Student: Which surface does this 68-residue minibinder cover on its target, a nucleotidyl transferase from Hyphomicrobiales?

Target: MAPAFDRTRLLQALERLGADLSARGLFVEMAIYGGGALMLHFAWRRGTDDVDAVVREGFDEAALAPSVGRVAAELGLPPDWLNNAVGMFTPLDEDEGWFTAAGLYPSEGAPGLRTFLATPRYLLAMKLHALKSFDRGERDLRDARQLAAHLGIRDAAALHDLYVSVYDEAPSEEAGLRFRSVLQDAPR

Starting binder: MKKLTKKELKKFKDDLLFGNAEEYFEENGGDVIEIDGEKFKFSDLENKESVFKAVMKLRAILKKYKDD

Modelled complex:
Amino acid sequence: MAPAFDRTRLLQALERLGADLSARGLFVEMAIYGGGALMLHFAWRRGTDDVDAVVREGFDEAALAPSVGRVAAELGLPPDWLNNAVGMFTPLDEDEGWFTAAGLYPSEGAPGLRTFLATPRYLLAMKLHALKSFDRGERDLRDARQLAAHLGIRDAAALHDLYVSVYDEAPSEEAGLRFRSVLQDAPR
Amino acid sequence: MKKLTKKELKKFKDDLLFGNAEEYFEENGGDVIEIDGEKFKFSDLENKESVFKAVMKLRAILKKYKDD
């Protein structure tokens, strides 16, 4: 089964979303996480099934849903192709330095959407948090390994310090052992 | 009314997040648990949207807690 998005289709969906919001006279800022953020950062992440995004403070999240639905219908995407479930997994407080400006949509005309991406460092911390899960996916581990390599992180103490710097808590001993698997240099 | 430590609340949040909360309700109050004036219902576990709302309520409560 092919993923819902490659990079071209992701950018198309964001373009249409921004255009729909603009036509409604709306403007929204959102932060993108997960596989969507990885695809926008890196060529090695080639597909994802949805866009993990949280509307930024000061912007109207409830107003987004009708436009998300219309884009889904227009492009043949799942109704929840863009969703905020990732908000359950972020630390309680986020730092503005953990995001980088990404895009303004539509690319021409009055904008309706501005996007920010979680940085590679922040995305790695979130993958480490996901590895606390009993049901961790092989994709999460592969993503974490690629991110650690990109960031030049080579030891468990650095992963531990990164996790603490983002989540403001020590990982459990069990989670700390799982972090070591991120340092194994064997992508497949 | 049960008063939980910050550590216990973080565990409850993780249990909601990772699908392990049913036993928690059975052990701590049955169908409804009240924390800091907010109610958490066993029926919240029935779908992803109510779980999401429950987790977000608990996150807001956790932001108010002082460290132990």

Tutor: Mainly a helix and loop from Asn84 to Leu92, plus a patch around His129, Lys132 and Ser133. The binder meets them with its first and fourth helices. All structures and binding changes here are computed predictions, not laboratory measurements.

Student: The first candidate combines E26K, V51K and R59K. How does it fare?

Tutor: It is predicted to strengthen binding and becomes the current lead. Binder position 26, in helix 2, makes no lasting target contact, while Lys51 in helix 4 now grazes target Met88. Lys59 keeps arginine's hydrogen bonds to target Gly87 and Thr90 and its contact with Leu92, but drops the bond to Pro91. Elsewhere, binder Lys10 gains a hydrogen bond to the target's Asp168 backbone, and binder Phe18 and Met56 reach target Phe89 and Gly87, respectively. No single change can take the credit.

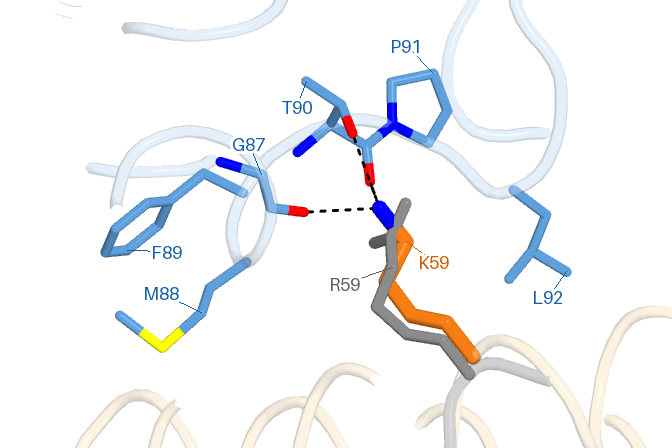
R59K beside target residues Gly87 to Leu92, with the old side chain gray, the new one orange and the target's residues blue. Only one of the repeated predictions is pictured each time, with dashes for its possible hydrogen bonds; only those that persist from model to model count as bonds in the text.

Student: What about K51M?

Tutor: Predicted binding is about unchanged, so Lys51 stays. Methionine, like lysine, only brushes target Met88, so a more hydrophobic side chain seems to add little here. Binder Phe18 also loses touch with target Phe89.

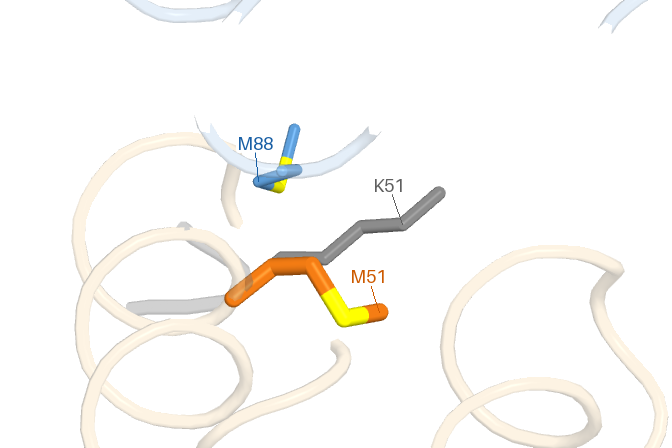
K51M beside target Met88.

Student: And K59N?

Tutor: It comes out behind in the prediction. Asparagine still rests against target Leu92, but the hydrogen bonds to Gly87 and Thr90 disappear, as does binder Phe18's contact with target Phe89. Arginine and lysine both make those bonds, so asparagine is probably too short.

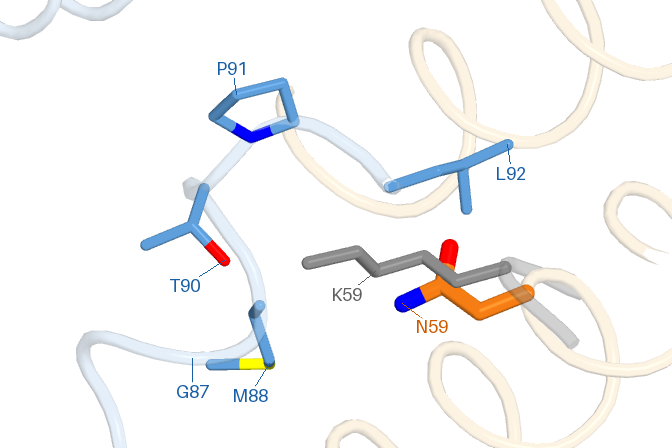
K59N with target Gly87, Met88, Thr90, Pro91 and Leu92.

Student: What does M56T do, a turn earlier in that helix?

Tutor: It is predicted to weaken binding. Methionine lies against target Gly87 and Met88, whereas threonine holds no consistent contact. The short, branched side chain apparently cannot span the gap.

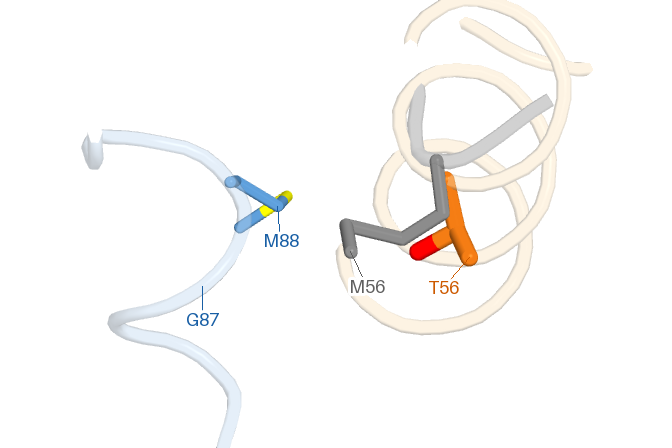
M56T with target Gly87 and Met88.

Student: How about D15A, in the binder's first helix?

Tutor: This candidate comes out ahead in the prediction and becomes the current lead. Neither side chain steadily touches the target, and binder Phe18 loses its contact with target Phe89, so the contacts don't explain the gain. Alanine favors helices more than aspartate does and may steady this one.

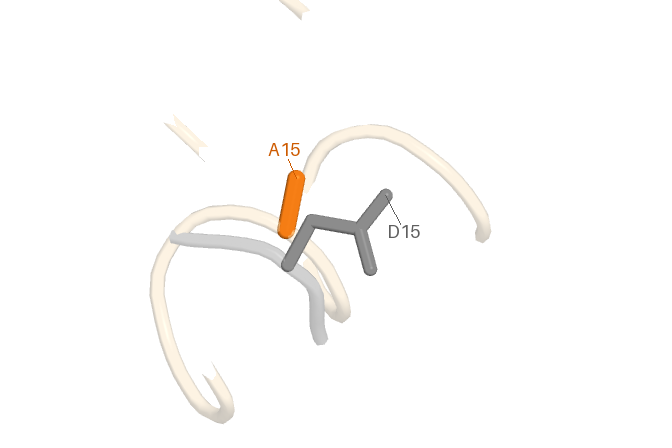
D15A, with no target residue close enough to be drawn.

Student: What happens with L17V, in the same helix?

Tutor: The change is predicted to weaken binding. Leucine sits against both Met88 and Phe89 of the target, while valine reaches only Phe89. Being a carbon shorter, it probably covers less of this hydrophobic patch.

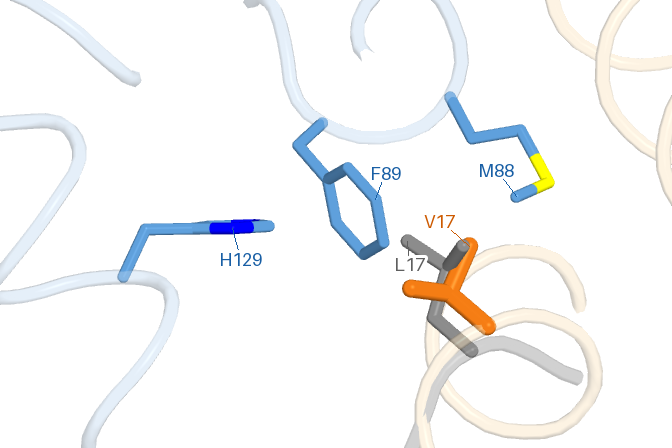
L17V with target Met88, Phe89 and His129.

Student: And L17F at the same position?

Tutor: It comes out far behind in the prediction, and Leu17 stays. The binder can no longer be placed reliably, so phenylalanine's contacts are unknown. Its ring may be too bulky for the space beside target Met88 and Phe89. Together with valine, it suggests that shape matters here as well as hydrophobicity.

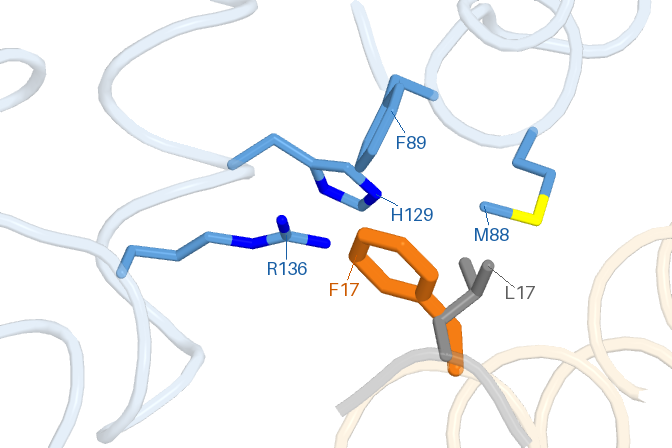
L17F with target Met88, Phe89, His129 and Arg136.

Student: What if D36N, F52L and M56E come together?

Tutor: They are predicted to weaken binding greatly, leaving no trustworthy arrangement of the complex. In the current lead, Asp36 lies in a loop with no lasting target contact, Phe52 covers target Asn84, Ala85 and Met88, and Met56 meets target Gly87 and Met88. Removing the ring or putting a charge beside that methionine could each be costly, but their effects can't be separated.

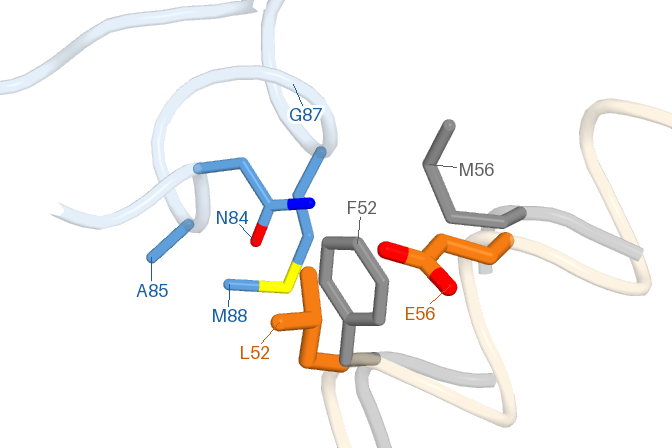
F52L and M56E with target Asn84, Ala85, Gly87 and Met88.

Student: How does the candidate with V55P, M56L and D67K do?

Tutor: It falls far behind in the prediction, and its position on the target is uncertain. Beforehand, binder Val55 and Met56 both touch target Met88, while the binder's loop residue Asp67 sits near the similarly charged target Asp168. Lysine might ease that repulsion, but proline lacks the backbone hydrogen a helix needs. A distorted helix 4 is plausible, though proline isn't tested alone.

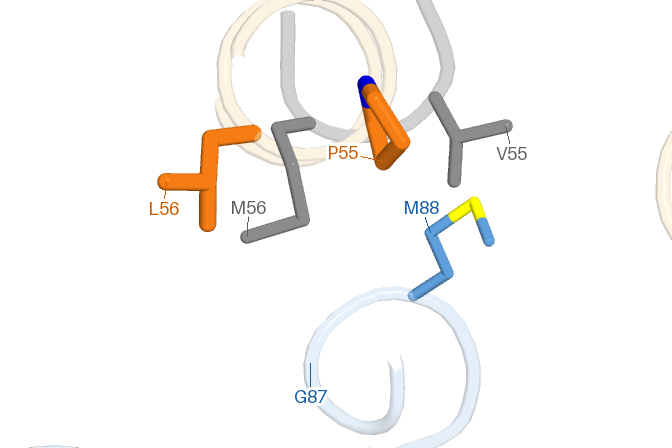
M56L and V55P laid onto the earlier design's pose, with target Gly87 and Met88.

Student: What about D31E, in a binder loop?

Tutor: It comes out about level in the prediction and isn't kept. The charge is the same, and neither residue has a regular partner on the target.

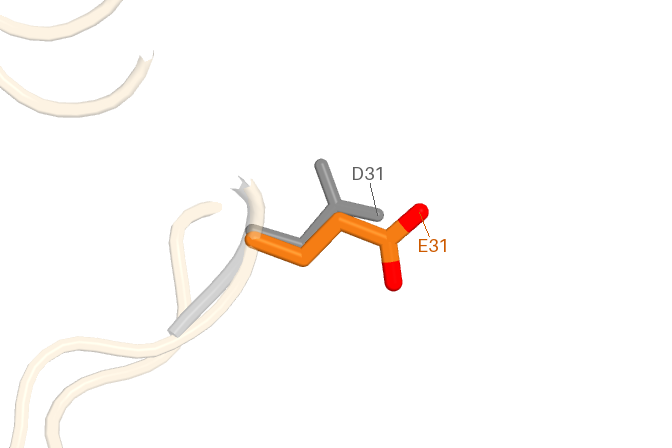
D31E, with no target residue near enough to show.

Student: And K10E, K13Y and D14F, all in helix 1?

Tutor: This set is predicted to weaken binding sharply, with no dependable placement of the binder. In the current lead, Lys10 hydrogen-bonds to the backbone of target Asp168, Lys13 skims target His129, and Asp14 forms a salt bridge with target Lys132, despite the target's acidic Glu169 nearby. Glutamate cannot donate that hydrogen bond, and phenylalanine cannot form a salt bridge. Those losses may explain the result, though no change is isolated.

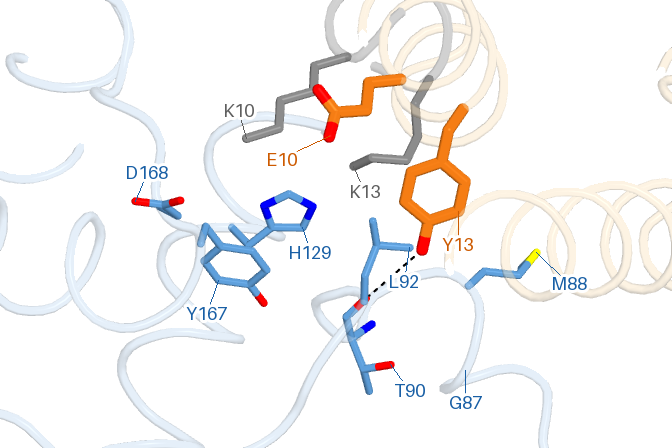
K13Y and K10E with target residues including Met88, His129, Tyr167 and Asp168.

Student: Back in helix 4, what does L62V do?

Tutor: It comes out far behind in the prediction. Valine keeps leucine's contact with target Leu92 and adds Asp93, but the binder shifts. Its Lys6 gains a salt bridge to target Asp93, and its Lys10 and Lys13 bond to the backbones of target Tyr167 and Met88, respectively. Meanwhile, binder Asp14 loses its salt bridge to target Lys132, and binder Phe18 leaves target His129 and Lys132. The new contacts apparently don't make up for loosening that patch.

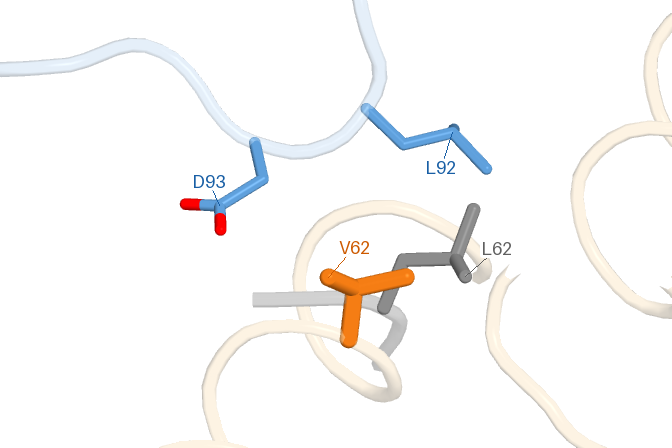
L62V with target Leu92 and Asp93, the old binder laid onto the new pose.

Student: How does K13L fare?

Tutor: It is predicted to strengthen binding and joins the current lead. Lysine only grazes target His129, and leucine makes no persistent contact, so the contacts offer no clear reason. Leucine may stabilize helix 1, or removing a positive charge near that histidine may help.

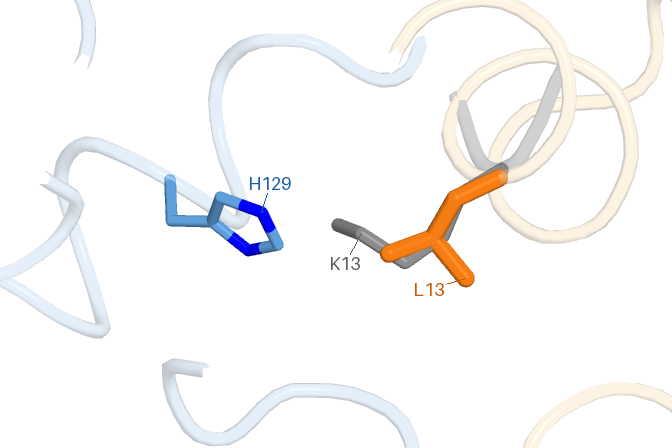
K13L beside target His129.

Student: What about L16I, F42Y and S43E together?

Tutor: Predicted binding stays about the same, so the current lead stands. Binder position 16 in helix 1 and positions 42 and 43 in helix 3 have no stable target contact before or after. Binder Met56 loses its contact with target Met88, at no evident net cost.

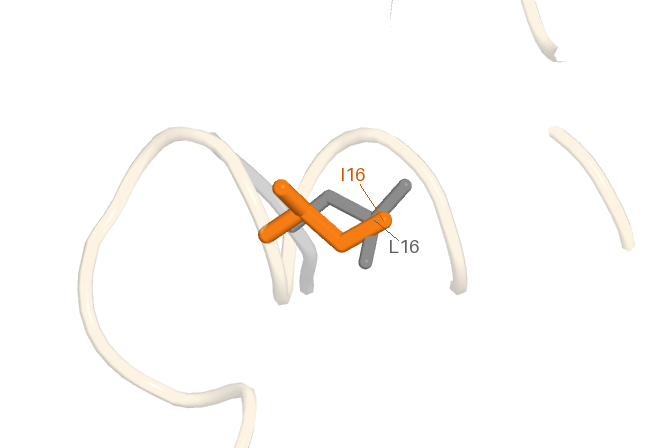
L16I, with no target residue within drawing distance.

Student: And F42Y alone?

Tutor: It also comes out about even in the prediction and isn't carried forward. Neither ring engages the target, so the added hydroxyl presumably has nothing there to bond with.

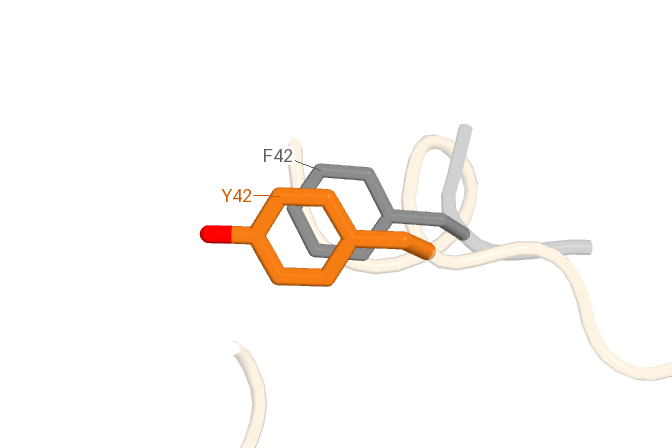
F42Y, with no target residue close enough to appear.

Student: Which design is best overall?

Tutor: The one carrying K13L, D15A, E26K, V51K and R59K. It comes out far ahead of the start in the prediction, with a confidently modelled interface.

Final binder: MKKLTKKELKKFLDALLFGNAEEYFKENGGDVIEIDGEKFKFSDLENKESKFKAVMKLKAILKKYKDD

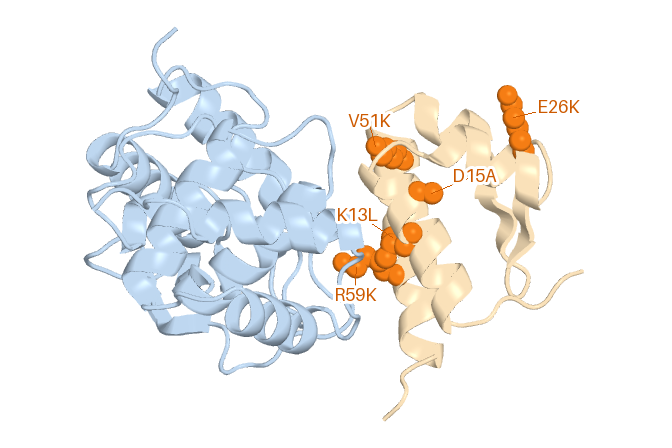
The final complex, with the target pale blue, the binder pale orange and side chains that differ from the start as orange spheres.

Student: So what does this target want from a binder?

Tutor: The predictions favor a closely fitted hydrophobic cluster around target Met88, formed by binder Leu17, Phe52, Val55 and Met56. Leucine is preferred to valine or phenylalanine at 17, and methionine to threonine at 56. Positions 52 and 55 change only in combinations, so their needs are less certain. Alongside, binder Phe18 lays its ring against target His129, Lys132 and Ser133, while binder Leu62 and Lys63 cover target Leu92.

They also favor polar anchors: a long hydrogen-bond donor at binder position 59 for target Gly87 and Thr90, and probably an acid at 14 for target Lys132 and a lysine at 10 for the target's Asp168 backbone. Binder Lys66 adds a salt bridge to target Asp93, though it isn't tested.

The predictions argue against shortening binder residues 17, 56, 59 or 62 and, less certainly, against proline in helix 4 or an acid facing target Met88. They favor keeping that contact surface while refining its neighbors, as with leucine at 13 and alanine at 15.